The surface that this nanobody covers on its target, a bacterial BlpT fusion protein, consists mainly of one helix and the loop that follows it. All structures and effects described here are predicted, and none rests on a measurement.

Target sequence: MTDTDPIKRAHTLITDLNKAYQACKQASADDVRFQEQLNSILGFLAKAETVDNRFLIELEKFYQISSLLMGLSALDPDAPTRAAWRAYDRFHFDQVKTKLILNENQRAN

Starting binder sequence: QLQLVESGGGLVQAGGSMRLSCAASRNIADYIVGWHRQAPGKQRELVAKIHFKYTLYADSVKGRFTISRDNTKNTVYLQMNSLKVEDTAVYYCAAHDPPTGRDYWGQGTQVTVSS

Predicted structure:
């Protein structure tokens, strides 16, 4: 399961996050914006075909905005949602952050 | 241990402007940093937060308040314009570290808006 294609893995993890979030979702402005982020990235992932710079940048954007919405917030996810977010966060570090860092170092030649 | 120190609060006339500063004891470039406020008898509420280039504002302050950061000084600012009596509160700087999930809070600075 952890050896699957990064696009498919990201899609699965964010789908699981979205499913878990539906059980604790409230009506706050942060909830609305977080749902918009989930919908947008899932739509992008459904059409993605390669792990290229566009893929890395879109997932990094999703991560930064979603982290902003969850941090210092009344958005209080339940335990299943927090667990799903942690699973995505580990994938994001391993497959997105590290590749963005490597690409940046190669450009700095 | 991250420490946050607010400054810039005080007394201001309605319609006036004020700028709050939050100085961090170390690098906070990757942190979510925000301002919350608490008026007497009310719950603490979010005012604004920033993470990298992304910002979020409470509806009650949109168009009047601007959050910004200077990572070279480990400092986050809240520019408050068109101040109303309803903005009177203790304003707290807060930071959230996404990898650890830890929250850090400053001691707060009083903002009093007089009519």
């Amino acid at each position: 399961m952890t050896d699957t294609d990064p696009i498919k893995r990201a899609h699965t993890l964010i789908t699981d996050l979205n499913k878990a979030y539906q059980a604790c979702k409230q009506a706050s402005a942060d909830d609305v914006r977080f749902q918009e982020q989930l919908n947008s990235i899932l739509g992008f992932l459904a059409k993605a075909e390669t792990v290229d710079n566009r893929f890395l940048i879109e997932l990094e954007k999703f991560y930064q905005i979603s982290s902003l919405l969850m941090g210092l917030s009344a958005l209080d996810p339940d335990a299943p949602t927090r667990a799903a977010w942690r699973a995505y966060d580990r994938f994001h570090f391993d497959q997105v952050k590290t590749k963005l860092i490597l690409n940046e170092n190669q450009r700095a030649n | 241990q991250l420490q946050l120190v607010e400054s810039g609060g005080g007394l201001v006339q309605a319609g006036g402007s004020m700028r709050l500063s939050c100085a961090a004891s170390r690098n906070i470039a990757d942190y979510i940093v925000g301002w919350h406020r608490q008026a007497p008898g009310k719950q603490r509420e979010l005012v604004a937060k920033i993470h990298f280039k992304y910002t979020l504002y409470a509806d009650s302050v949109k168009g009047r308040f601007t959050i910004s950061r200077d990572n070279t000084k480990n400092t986050v600012y809240l520019q408050m314009n068109s101040l109303k009596v309803e903005d009177t509160a203790v304003y707290y700087c807060a930071a959230h570290d996404p990898p650890t999930g830890r929250d850090y809070w400053g001691q707060g600075t009083q903002v009093t808006v007089s009519s």

Numbering is sequential along each chain and follows no antibody scheme. In the starting binder, Ile32 of CDR1 rests against target Ser67, Leu68 and Leu72. In CDR2, Lys49 reaches target Asp30, Leu68 and Gly71, while binder His51, Phe52 and Tyr54 gather around target Gln64. Ala94 and His96 of CDR3 meet target Leu72. Each candidate is a mutant of the best binder so far, the incumbent, and is compared with it.

For the p.Lys49Glu candidate, predicted affinity declines sharply. Binder Lys49 forms a salt bridge with target Asp30, lies against target Leu68 and hydrogen-bonds to the target backbone at Leu68 and Gly71. The variant has no reliable pose, but glutamate cannot donate those hydrogen bonds and would probably repel the aspartate.

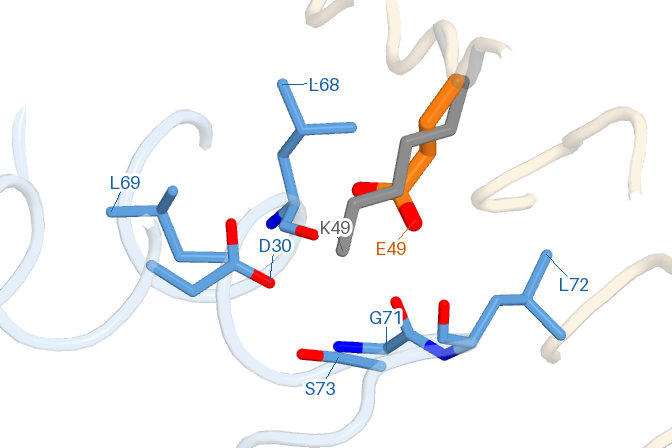
The p.Lys49Glu variant laid onto the incumbent's pose, with the old side chain gray, the new one orange, and target residues including Asp30, Leu68 and Gly71 blue. Dashes in these pictures mark polar contacts in a single prediction; the text counts only contacts that most of the models share.

With mutations p.Ile32His and p.Leu56Gln, the prediction is greatly weakened binding relative to the incumbent. Binder Ile32 sits against two target leucines, whereas Leu56 of CDR2 only grazes the target. A polar ring may suit the leucine patch poorly, although the variant cannot be placed with confidence and the two effects cannot be separated.

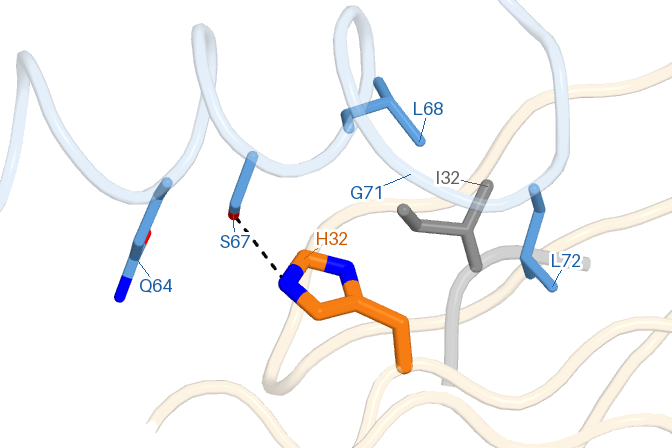
The p.Ile32His site with target Ser67, Leu68 and Leu72.

Carrying p.Gly34Ser, the nanobody is expected to be a far weaker binder than the incumbent. Gly34 of CDR1 makes only marginal contact with target Leu72, and no dependable pose emerges for serine. There may be no room for a side chain here, but the contacts alone do not explain so large a loss.

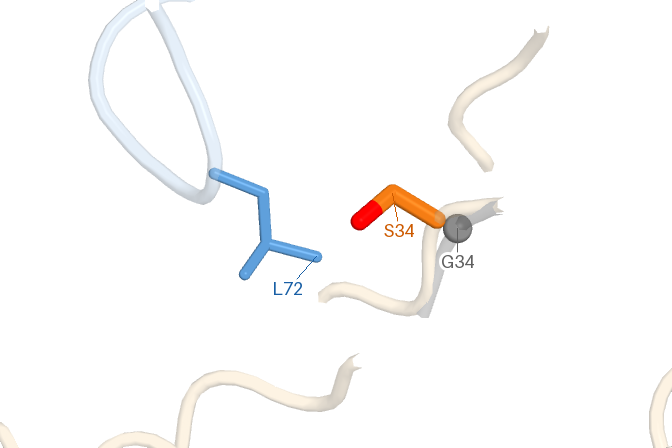
The p.Gly34Ser variant laid onto the incumbent's pose, beside target Leu72.

Predicted binding of the target after p.Leu56Arg remains comparable. Binder Leu56 skims target Asp30, Arg33, Leu68 and Leu69. Arginine forms a salt bridge with target Asp30 and leans on Leu68, but also approaches the positive charge of target Arg33. Attraction and repulsion plausibly cancel, and the incumbent keeps its leucine.

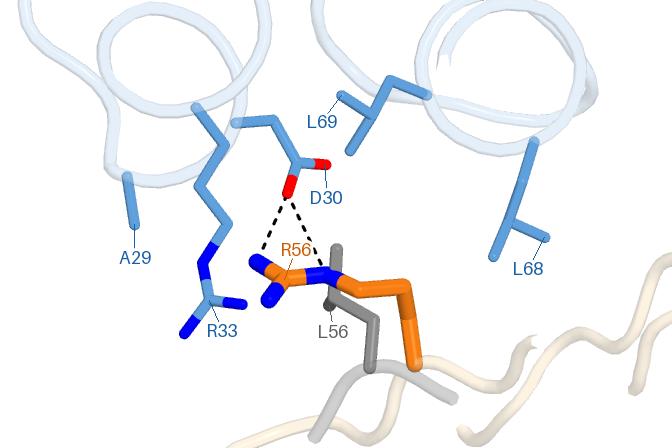
The p.Leu56Arg site with target Asp30, Arg33 and Leu68.

For the candidate combining p.Lys49Phe and p.Tyr54Val, computed affinity falls steeply, and the binding mode becomes uncertain. Phenylalanine can make none of the polar bonds of binder Lys49, and valine offers less surface than binder Tyr54 presents to target Gln64 and Ile65. Either mutation, or both, could be responsible.

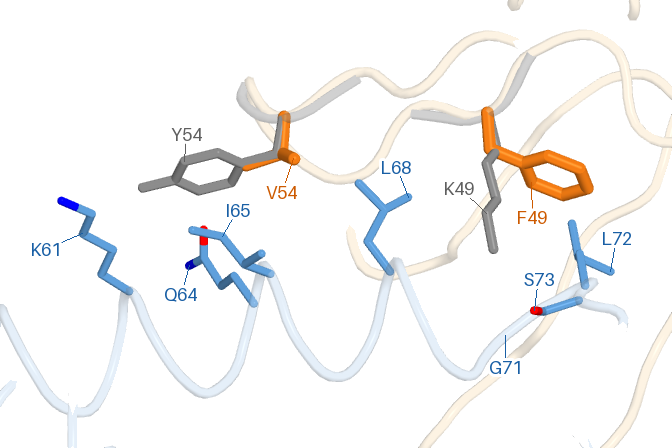
The p.Lys49Phe and p.Tyr54Val variant laid onto the incumbent's pose, with target Gln64, Ile65, Leu68 and Gly71.

With mutations p.Phe52His and p.Ala95Lys, the computed call is weakened binding relative to the incumbent. Binder Phe52 lies against target Gln64, and Ala95 of CDR3 brushes target Leu72. The smaller, more polar ring may pack less well, or the long, charged lysine may be hard to accommodate. Without a trustworthy pose or single mutants, the cause remains open.

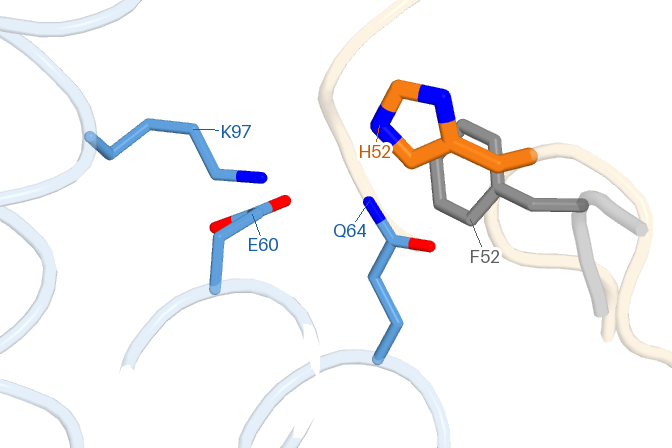
The p.Phe52His site with target Glu60, Gln64 and Lys97.

Carrying p.Gly101Tyr, the nanobody is predicted to be a stronger binder than the incumbent. Gly101 of CDR3 has no lasting contact with the target, whereas tyrosine hydrogen-bonds to the backbone of target Met70 and rests against target Arg82. A large ring tipped with a hydroxyl can supply both packing and a polar bond, which probably extends the interface. This candidate becomes the incumbent.

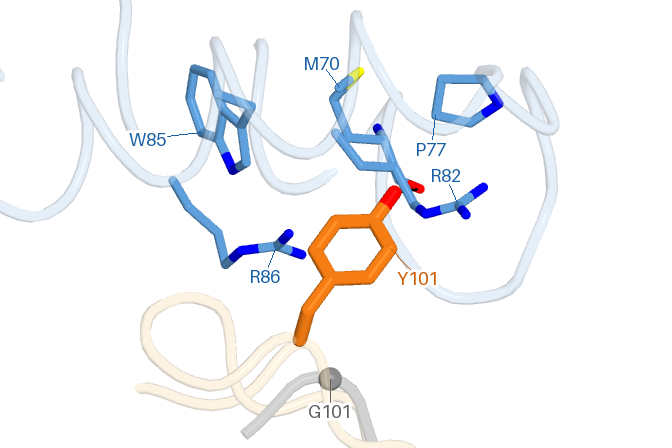
The p.Gly101Tyr site with target Met70, Pro77 and Arg82.

Modelled binding of the target after p.Lys49Arg deteriorates severely. In this incumbent, binder Lys49 still hydrogen-bonds to the target backbone at Leu68 and Gly71, although its salt bridge is no longer evident. Arginine preserves the charge yet yields no reliable pose. This suggests that the end of the target helix accepts a compact ammonium group more readily than a broad, flat guanidinium group.

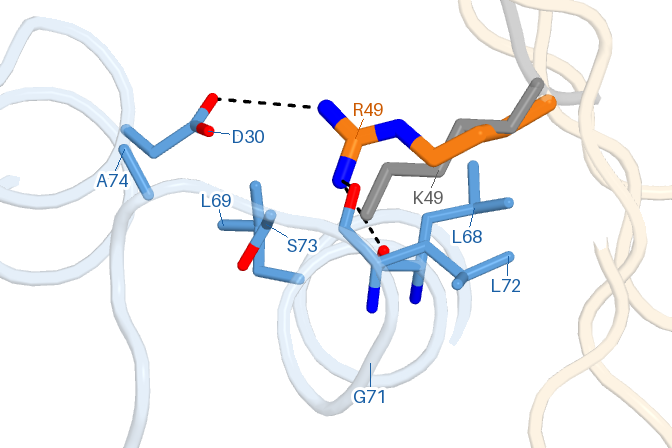
The p.Lys49Arg site with target Asp30, Leu68 and Gly71.

For the p.Leu56Met candidate, predicted affinity holds steady. Methionine settles against target Leu68 and Leu69, which leucine only grazes, and a backbone hydrogen bond appears between binder Pro99 and target Arg86. The added contacts bring no clear benefit, consistent with position 56 lying on a tolerant rim, and the mutation is not retained.

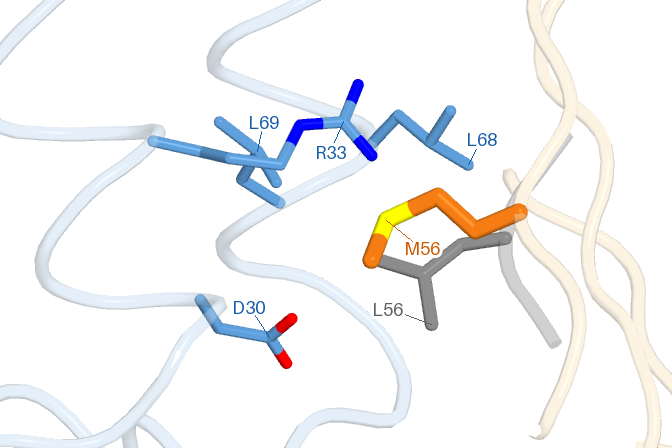
The p.Leu56Met site with target Asp30, Arg33, Leu68 and Leu69.

With mutation p.Pro99Tyr, the prediction is improved binding relative to the incumbent. Pro99 of CDR3 scarcely reaches target Tyr63, Arg86 and Asp89, whereas tyrosine packs against target Phe93. Elsewhere, binder Lys49 gains contact with target Leu72, and binder Thr55 gains a backbone hydrogen bond with target Arg33. Binder Tyr101 exchanges its interactions with target Met70 and Arg82 for contact with Arg86. The benefit may come from aromatic packing or from this wider rearrangement, and the mutation is carried forward.

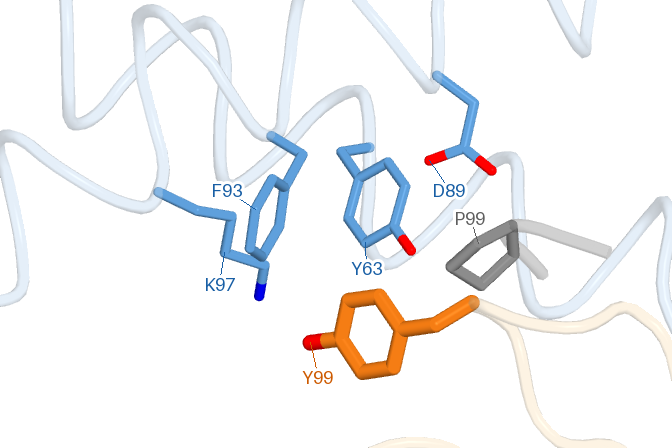
The p.Pro99Tyr site with target Tyr63, Asp89 and Phe93.

Carrying p.Ile32Val and p.His51Phe, the nanobody is expected to bind more strongly than the incumbent. Valine keeps the contacts of isoleucine with target Ser67, Leu68 and Leu72. Phenylalanine gives up histidine's hydrogen bond to the backbone of target Gln64, but keeps the packing against target Gln64 and Leu68 and adds Tyr63 and Ser67.

In CDR3, Pro98 now touches target Ser67 and forms a backbone hydrogen bond with target Trp85, while binder Tyr99 meets target Asp89. The contacts just gained by binder Lys49, Thr55 and Tyr101 disappear. Broader packing by the nonpolar ring is a plausible explanation, but neither mutation is tested alone. Both enter the incumbent.

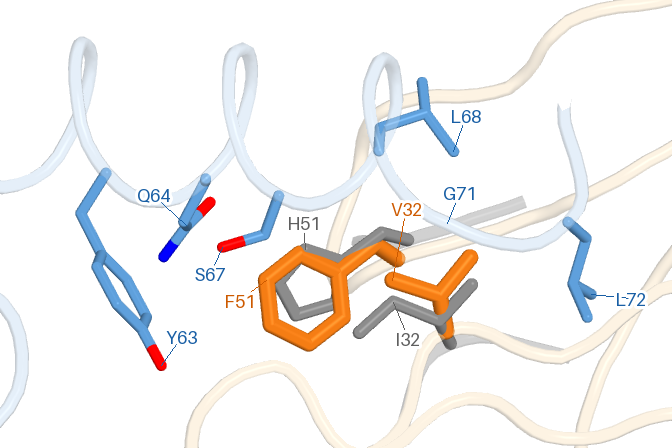
The p.Ile32Val and p.His51Phe sites with target Tyr63, Gln64, Ser67, Leu68 and Leu72.

Computed binding of the target after p.Asp103Glu deteriorates greatly. Asp103 of CDR3 has only a glancing contact with target Leu72, and glutamate adds one methylene at the same charge, yet the variant cannot be placed reliably. The contacts do not explain this result.

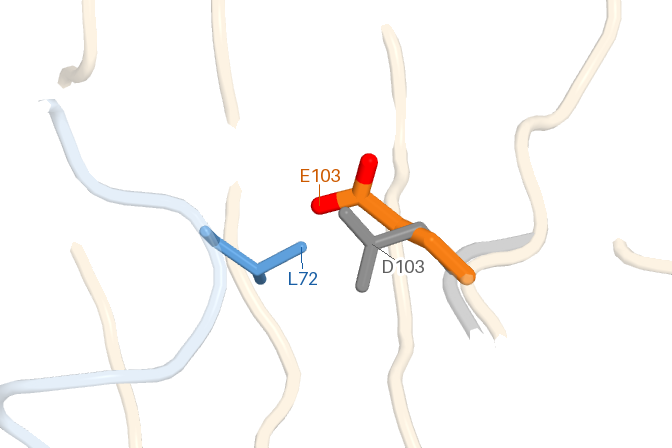
The p.Asp103Glu variant laid onto the incumbent's pose, beside target Leu72.

For the p.Val32Leu candidate, predicted affinity drops sharply. Binder Val32 nestles against target Ser67, Leu68 and Leu72, and leucine gives no convincing pose. Because isoleucine is the same size as leucine and is accommodated in earlier incumbents, shape is the likelier cause. Valine and isoleucine branch at the beta carbon, whereas leucine branches one carbon farther out.

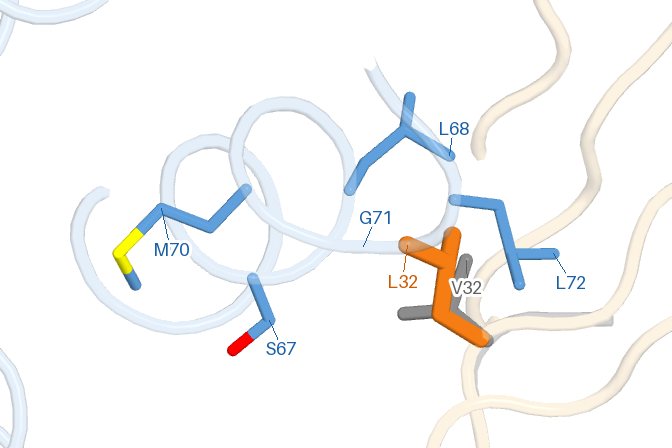
The p.Val32Leu variant laid onto the incumbent's pose, with target Ser67, Leu68 and Leu72.

With mutation p.Tyr101Gly, the computed call is greatly weakened binding relative to the incumbent. At this stage, binder Tyr101 again hydrogen-bonds to the backbone of target Met70, and it lies against target Met70, Pro77 and Arg82. Glycine keeps none of these interactions, and binder framework residue His36 also loses contact with target Leu72. The reversion indicates that the tyrosine still matters after the intervening mutations.

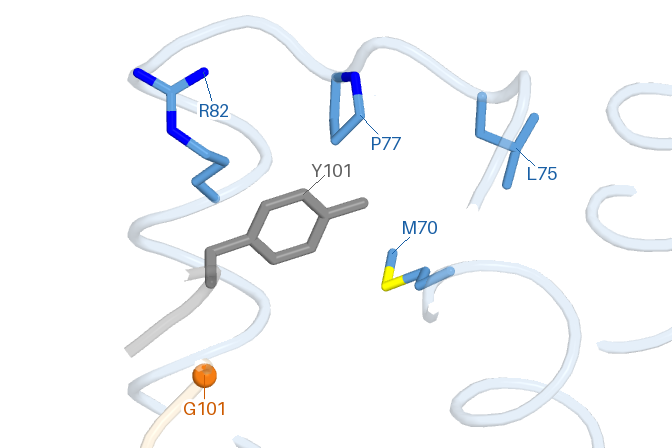
The p.Tyr101Gly site with target Met70, Pro77 and Arg82.

Carrying p.Ile50Met, the nanobody is predicted to bind about as well as the incumbent. Both side chains at this CDR2 position only brush target Leu68, so exchanging one hydrophobic residue for another probably changes little at the interface. Isoleucine stays.

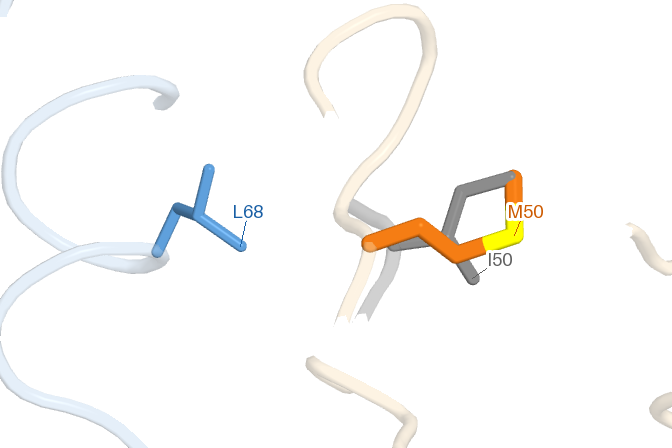
The p.Ile50Met site with target Leu68.

Modelled binding of the target after p.Val32Leu together with p.Asp103Glu deteriorates severely. Binder Val32 sits on the target's leucine patch and binder Asp103 at its edge, and the double mutant has no dependable pose. Each mutation is strongly unfavorable alone, and nothing suggests that either compensates for the other.

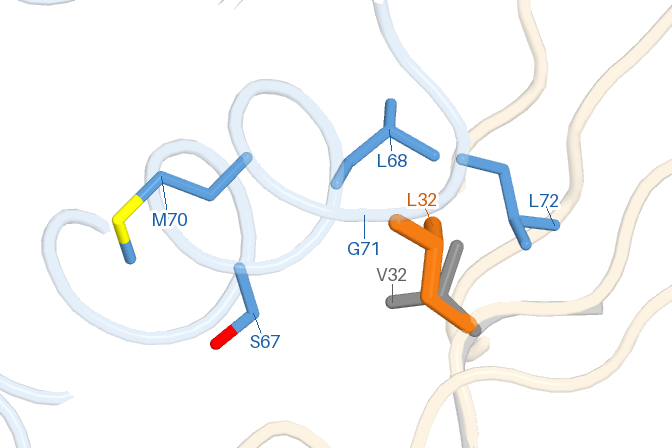
The p.Val32Leu site of the double mutant laid onto the incumbent's pose, with target Ser67, Leu68 and Leu72.

For the p.Val32Ala candidate, predicted affinity declines steeply. The variant's placement is uncertain, but a lone methyl group is probably too small to fill the space that valine occupies against target Ser67, Leu68 and Leu72. Together with the histidine and leucine variants, this points to a site selective for both volume and shape.

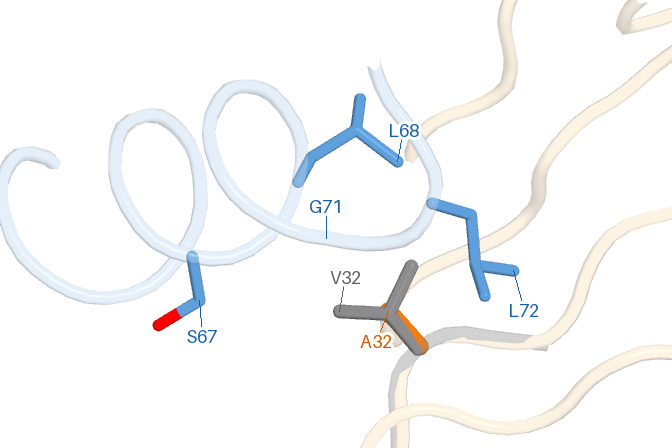
The p.Val32Ala variant laid onto the incumbent's pose, with target Ser67, Leu68 and Leu72.

The best design overall carries p.Ile32Val, p.His51Phe, p.Pro99Tyr and p.Gly101Tyr. It is predicted to bind far better than the starting nanobody, and its interface is modelled with confidence.

Final binder sequence: QLQLVESGGGLVQAGGSMRLSCAASRNIADYVVGWHRQAPGKQRELVAKIFFKYTLYADSVKGRFTISRDNTKNTVYLQMNSLKVEDTAVYYCAAHDPYTYRDYWGQGTQVTVSS

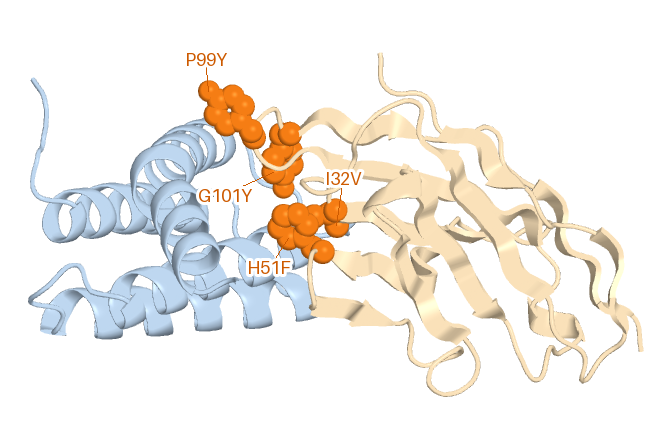
The final complex, with the target pale blue, the binder pale orange and the side chains that differ from the start shown as orange spheres.

The predictions favor a binder that fits closely around target Leu68 and Leu72. Binder position 32 calls for a beta-branched hydrophobic residue, valine in the best design, and position 49 for lysine, which hydrogen-bonds to the target backbone where the helix ends. Aromatic residues at binder positions 51, 52 and 54 cover the helix around target Gln64, although their individual contributions are not isolated. Binder His36, Ala94 and His96 border target Leu72. Tyrosines in CDR3 are favored for widening the interface, with binder Tyr99 finally lying against target Arg86 and Asp89, and binder Tyr101 against target Met70, Pro77 and Arg82.

On the binder, the predictions disfavor replacing Lys49, even with arginine, placing leucine or alanine at position 32, and returning position 101 to glycine. They also favor keeping Gly34 and Asp103, where small changes are costly despite minimal contact. Methionine at position 50 and arginine or methionine at position 56 are tolerated but offer no predicted gain.